The target was an IrrE N-terminal-like domain-containing protein.

Target sequence: MGTYDPYEHAAQLGINVVHRPIRTANGFWYPDHNLIVIRSGMRAVHDRSALAHEIGHAVLGHRDDRPKHETQADRYAALHLIDDDDVARVCAWTQDSAKIAAELGVSGKLWRVWANVRRQQGGDLDQGVA

Starting nanobody, numbered sequentially: QVQLVESGGGLVQAEGSLRLSCLVSGDIPSGYIEGWYRQAPGKQREFVARINVGGSTKYADSVRGRFTISKDNSKKTLYLQMGSLQPEDTAVYYCRLVYVTIYWGQGTQVTVSS

Co-folded model of the target and the binder:
């Protein structure tokens, strides 16, 4: 159970969020209009994941979607939506990635992003030791 | 380049209190999650408390009601007020900050004697 609410966060930032039947992406960040557009008609987990990703662009000051910016926005979304203790709870009873993502309430993509970030951090095994 | 520096650890008697501080330095504007973790000898690092972007808090069951996480944004400092301390609270306590990656402090030792 994650405590981060991307709709509450967008409201606190004063960012306008609208839903539209876009086809080329799940969302867009328009910095000149202080606007996030989210693809309408998505399931709640994908809607939530897309919004957190676009908030990542906004908070990081991104003005384009170059690969580095997309990676950073994905990392921002995954790390905010997914709590370590919730992962531990879910992974105690399943190793199925689809079930894990569903239980965490995030897209499968963001679950994989989270796992990759933790693997890179866990590659230093002793957290907080260089 | 974000740096986290913990302080306030030490030796304390059971049922005592201690306040940990974590100074956040570096250029990190907003939208980060802050928390405390701890690691006792021979055990895995475990979650203690978290304060989310919106200010909501979460606590591990083992510390709920005894520990309080808070922050002072003007001082860029995260706090953990620990009360009713027991020997099982003995651990190295780590400050953690989450943004586009995870940042950890070096840790501060808390030792609770019986």
């Amino acid at each position: 159970m994650g405590t981060y609410d991307p709709y509450e966060h967008a409201a606190q930032l004063g960012i306008n969020v609208v839903h539209r039947p876009i086809r080329t992406a799940n969302g867009f960040w328009y910095p000149d209009h202080n606007l996030i557009v989210i693809r309408s008609g998505m399931r709640a987990v994908h809607d939530r994941s897309a919004l957190a990703h676009e908030i990542g662009h906004a908070v990081l000051g991104h003005r384009d979607d170059r690969p580095k910016h997309e990676t950073q926005a994905d990392r921002y979304a995954a790390l905010h939506l997914i709590d370590d203790d919730d992962v531990a709870r879910v992974c105690a009873w399943t190793q199925d990635s689809a079930k894990i993502a569903a239980e965490l309430g995030v897209s499968g993509k963001l679950w994989r992003v989270w796992a990759n970030v933790r693997r890179q951090q866990g590659g230093d095994l002793d957290q907080g030791v260089a | 380049q974000v740096q986290l520096v913990e302080s306030g650890g030490g030796l304390v008697q059971a049922e005592g209190s201690l306040r940990l501080s974590c100074l956040v330095s570096g250029d990190i504007p907003s939208g980060y999650i802050e928390g405390w973790y701890r690691q006792a000898p021979g055990k895995q690092r475990e979650f203690v408390a978290r304060i989310n972007v919106g200010g909501s808090t979460k606590y591990a069951d083992s510390v709920r009601g005894r520990f309080t996480i808070s922050k002072d944004n003007s001082k860029k400092t995260l706090y953990l007020q620990m009360g009713s301390l027991q020997p099982e609270d003995t651990a190295v306590y780590y400050c953690r900050l989450v943004y586009v990656t995870i940042y950890w402090g070096q840790g501060t030792q808390v030792t609770v004697s019986s």

All complexes were modeled, and every binding outcome is a prediction drawn from them rather than a measurement.

## Step 1

Binder Pro29 in CDR1, which had no stable target contact, was changed to Ser. Against the starting reference, this was predicted to give a better binder, and it became the reference. Ser29 made no stable contact either, so any benefit was probably indirect. Binder Lys58 gained a salt bridge to target Asp83, while binder Arg50 lost one to Asp85.

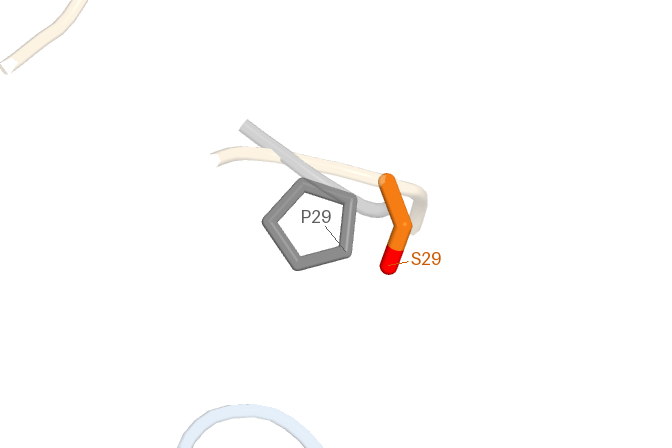
Pro29 to Ser, old side chain gray and new orange, with no target residue (blue in close-ups) near enough to draw. Dashes in these pictures mark polar contacts in a single prediction; the text counts only contacts that most of the models share.

## Step 2

In CDR3, Arg96 went to His and Ile102 to Met. Arg96 had formed a salt bridge with target Asp84, and Ile102 had rested against target Leu79 and Arg118. In silico, affinity declined sharply, and the reference stood. The variant could not be placed reliably, so a lost salt bridge was only a plausible cause.

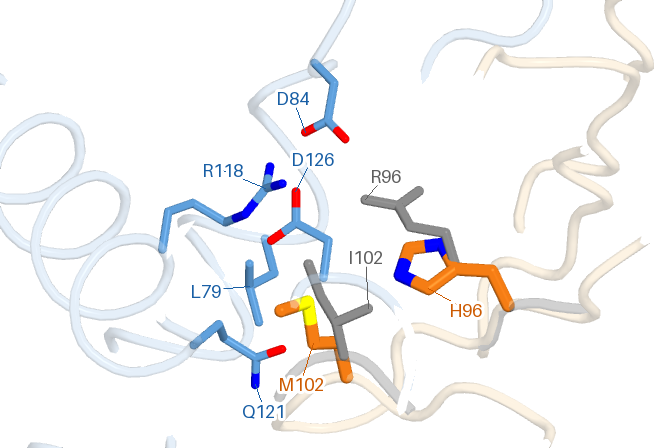
Ile102 to Met and Arg96 to His, overlaid on the reference pose near target Leu79, Asp84 and Arg118.

## Step 3

The substitutions were Gly31 to Glu, Gly54 to Ile and Val98 to Thr. Gly31's backbone had hydrogen-bonded to target Tyr76 and His80, Gly54 had grazed Glu8 and Gln12, and Val98 had touched Leu79. With all three in place, predicted affinity was higher, and they were carried forward.

Glu31 hydrogen-bonded to target His9 and lay against Leu13 and Val59. Ile54 covered target Tyr4, Glu8, His9 and Gln12, while Thr98 stayed on Leu79. Giving both glycines side chains probably filled unused surface, though no substitution was isolated.

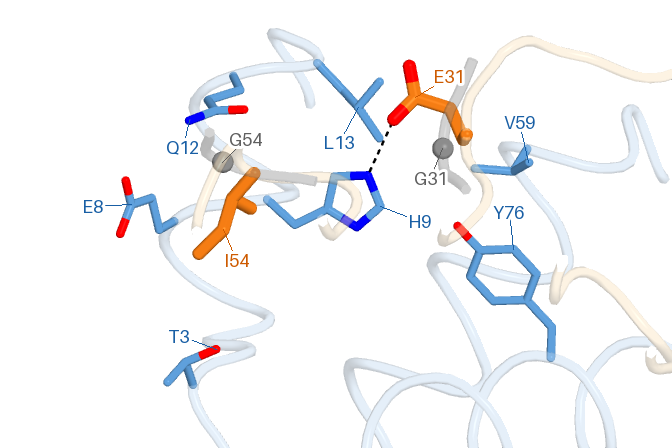
Gly31 to Glu and Gly54 to Ile, with target Glu8, His9, Gln12, Leu13 and Val59.

## Step 4

Binder Val53, against target Tyr4, His9 and His80, went to Ile, and Arg96, paired with target Asp84, went to Lys. The pair was predicted to make a much poorer binder than the reference and was dropped. Both residues kept the same partners, so the contacts did not explain the loss.

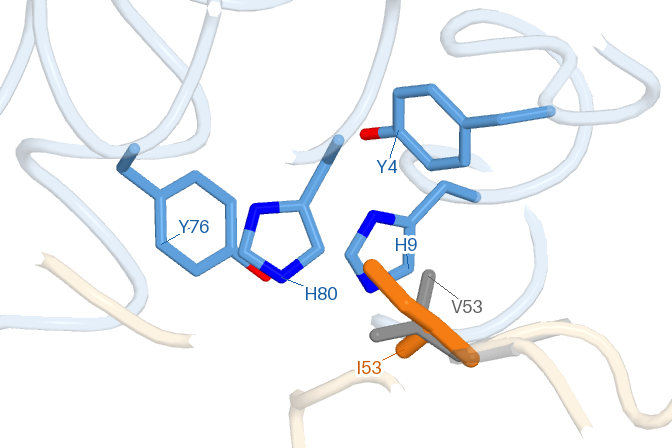
Val53 to Ile, with target Tyr4, His9 and His80.

## Step 5

CDR3 Thr101, hydrogen-bonded to target Gln121, became Asp. Computed affinity was on par with the reference, so Thr stayed. Asp101 kept that bond and added a salt bridge to target Arg75, a gain perhaps offset by the cost of stripping water from the charges.

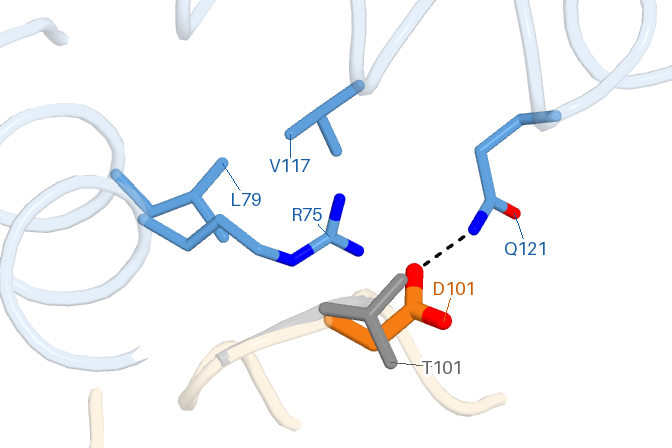
Thr101 to Asp, with target Arg75 and Gln121.

## Step 6

This step combined Ile33 to Val, Ile54 to Arg and Arg96 to Leu. The old residues had met target His80, the patch around His9, and Asp84, respectively. With these substitutions, expected affinity was far lower, and none was kept. No dependable pose emerged, though losing both nonpolar packing and a salt bridge may have mattered.

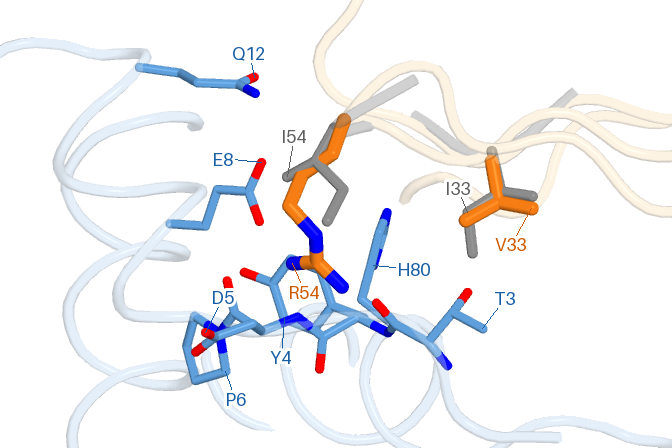
Ile54 to Arg and Ile33 to Val, overlaid on the reference pose near target Tyr4, Glu8 and His80.

## Step 7

CDR3 Ile102, lying against target Arg118 and Gln121, became Glu. This was predicted to leave a poorer binder, and Ile was retained. Glu102 formed a salt bridge with Arg118 but also sat near target Asp84, whose repulsion probably outweighed it.

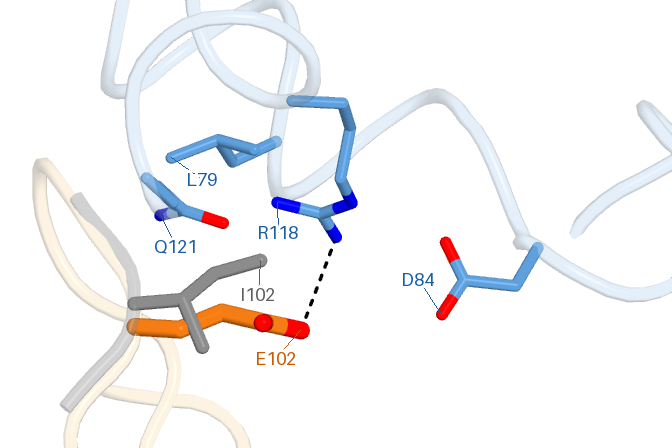
Ile102 to Glu, with target Asp84, Arg118 and Gln121.

## Step 8

In CDR1, Ser29, which had brushed target Val59, reverted to Pro, and Ile33, against target His80, went to Asn. Modeled affinity roughly matched the reference, which was kept. Pro29 packed against Val59, and Asn33 held His80 while hydrogen-bonding to the backbone of target Leu79. The substitutions may have been neutral or may have cancelled out.

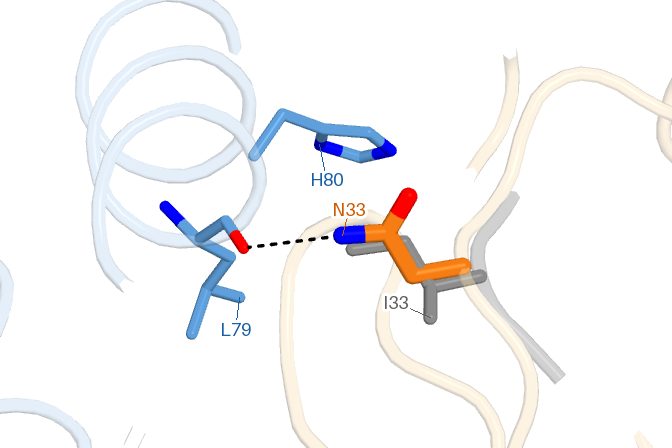
Ile33 to Asn, with target Leu79 and His80.

## Step 9

Binder Ile33 went to Asn, Val53 to Lys and Thr101 to Gln. The first two had shared target His80, Val53 also touching Tyr4 and His9, and Thr101 had bonded to Gln121. Once these were in, predicted affinity was much lower, and the variant was discarded.

Asn33 made only faint contact, Gln101 lost the hydrogen bond, and binder Ile54 came away from target Tyr4, Glu8 and Gln12. The long, charged Lys53 may have displaced its neighbor.

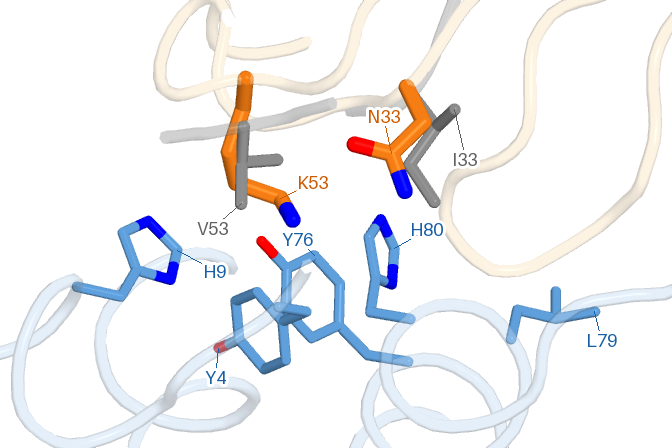
Val53 to Lys and Ile33 to Asn, with target Tyr4, His9, Leu79 and His80.

## Step 10

In CDR2, Val53, on target Tyr4, His9 and His80, became Pro, and Ser56, which had skimmed target Thr3, became Arg. The pair was predicted to make a better binder and became the reference.

Pro53 kept His9 and His80, while Arg56 leaned on Thr3 and formed a salt bridge with target Glu8. Proline may have steadied the loop while arginine complemented an acidic edge, but their contributions were not separated.

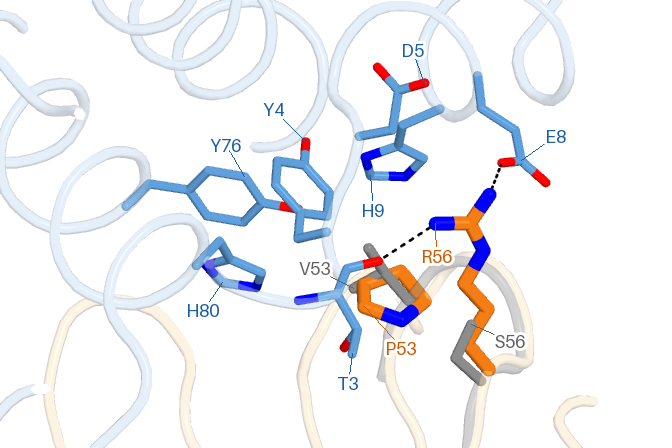
Val53 to Pro and Ser56 to Arg, with target Thr3, Glu8, His9 and His80.

## Step 11

The substitutions were Asn52 to Leu, Thr98 to Ile and Tyr99 to Phe. Asn52 had hydrogen-bonded to target Thr3's backbone, Thr98 had touched Leu79, and Tyr99 had covered Val59, Leu60 and Tyr76. In silico, affinity declined, leaving the reference in place.

Ile98 and Phe99 kept those partners. Leu52 traded the hydrogen bond for packing against target Thr3 and Tyr4, and binder Pro53 lost His80, suggesting a less well seated CDR2.

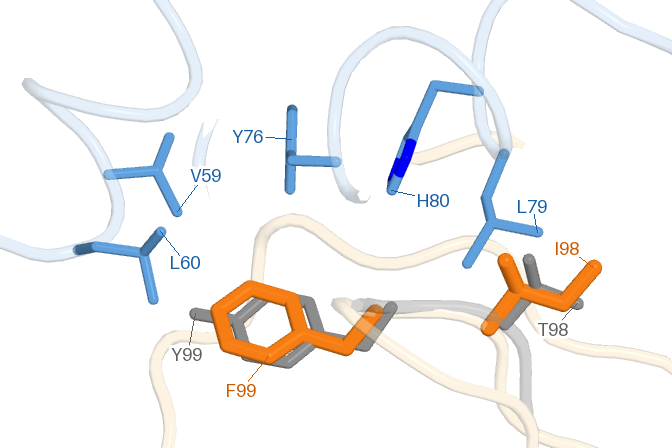
Tyr99 to Phe and Thr98 to Ile, with target Val59, Leu60, Tyr76 and Leu79.

## Step 12

Binder Arg56 went to Lys, Arg96 to Tyr and Thr98 to Leu. The arginines had paired with target Glu8 and Asp84, and Thr98 had met Leu79. With these changes, expected affinity was lower, and they were dropped. Lys56 and Leu98 scarcely reached the target, and Tyr96 had no lasting contact. The two missing salt bridges were the likely cost.

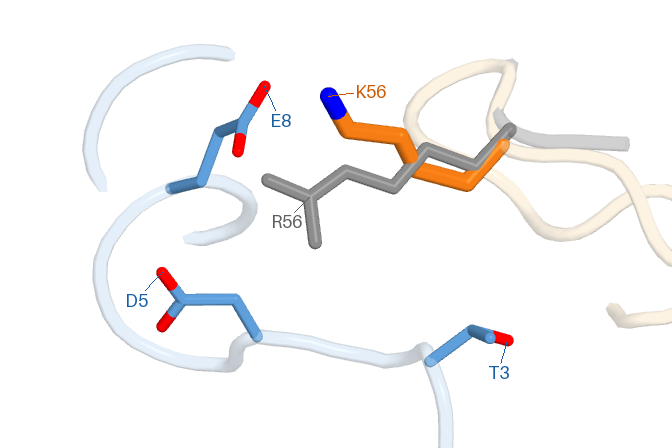
Arg56 to Lys, with target Thr3, Asp5 and Glu8.

## Step 13

CDR1 Tyr32, in marginal contact with target His80, became Asp. Binding was predicted to be essentially unchanged, and Tyr stayed. Asp32 was equally peripheral, which probably explained the tolerance.

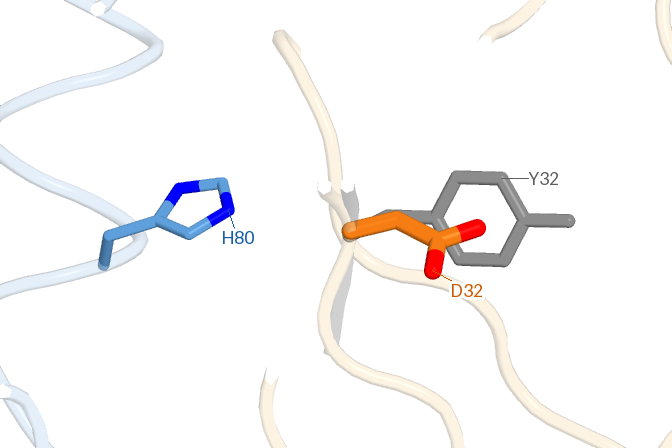
Tyr32 to Asp, with target His80.

## Step 14

Binder Tyr32 went to Leu, Pro53 to Gly and Ile54 to Leu. Tyr32 had grazed target His80, Pro53 had sat on His9 and His80, and Ile54 had spanned Tyr4, Asp5, Glu8, His9 and Gln12. Computed affinity fell far below the reference, which stood.

Leu32 remained peripheral, Gly53 left both histidines, and Leu54 lost Tyr4, Asp5 and a backbone hydrogen bond to Gln12. A looser, reshaped CDR2 was the probable cause.

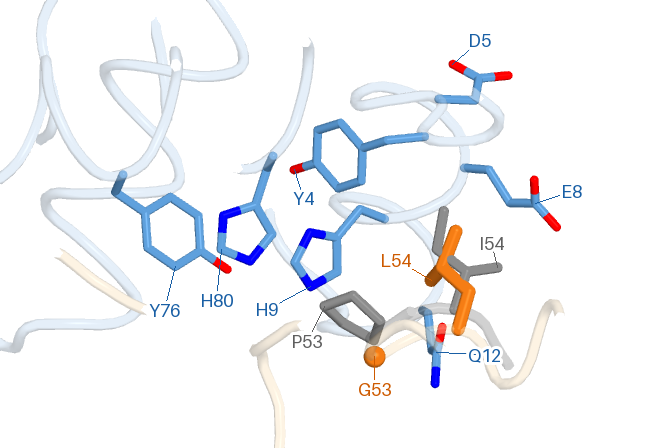
Ile54 to Leu and Pro53 to Gly, with target Tyr4, His9, Gln12 and His80.

## Step 15

In CDR1, Glu31 became Thr and the peripheral Tyr32 became Leu. Glu31 had bonded to target His9 and touched Leu13 and Val59. Once both were in, predicted affinity was lower, and neither was kept. Thr31 retained Val59 and the backbone bonds but lost His9 and Leu13, apparently being too short. Leu32 still only grazed target His80.

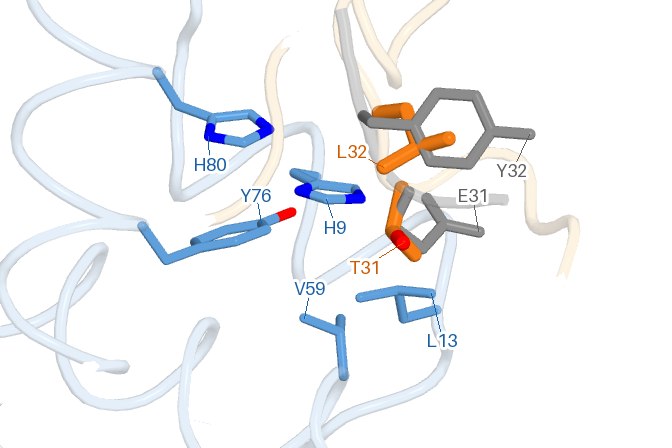
Glu31 to Thr and Tyr32 to Leu, with target His9, Leu13, Val59 and His80.

## Final design and target preferences

The best design came from step 10 and was predicted to bind far better than the start. It carried Ser29, Glu31, Pro53, Ile54, Arg56 and Thr98.

Final sequence: QVQLVESGGGLVQAEGSLRLSCLVSGDISSEYIEGWYRQAPGKQREFVARINPIGRTKYADSVRGRFTISKDNSKKTLYLQMGSLQPEDTAVYYCRLTYVTIYWGQGTQVTVSS

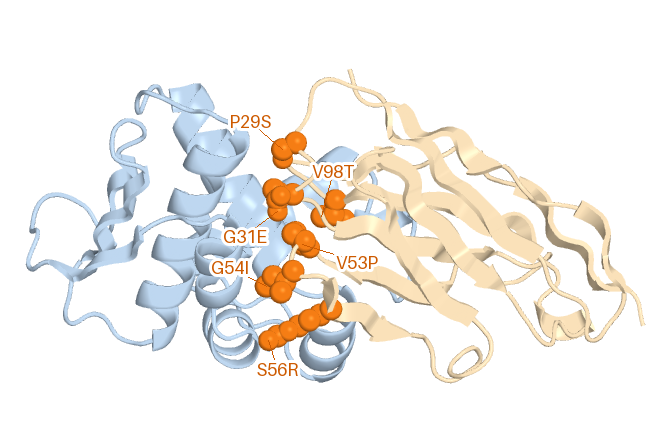
The final complex, target pale blue and binder pale orange, with side chains that differ from the start as orange spheres.

The predictions favored close coverage of the target's N-terminal region: a long hydrogen-bonding side chain at binder position 31, polar Asn52, compact Pro53, branched nonpolar Ile54, and Arg56 reaching target Glu8. In the middle, binder Ile33, Thr98, Tyr99 and Val100 supplied uncharged packing across target Val59, Leu60, Tyr76, Leu79 and His80. The target's acidic run from Asp83 to Asp85 was matched by binder Arg50, Lys58 and Arg96.

Every variant replacing Arg96 was predicted to be weaker, even with Lys, although each carried other substitutions. The predictions also disfavored Glu at binder position 102, near target Asp84, and combinations that shortened residue 31 or put Ile, Lys or Gly at 53. Asp at 32 or 101 was tolerated without predicted gain.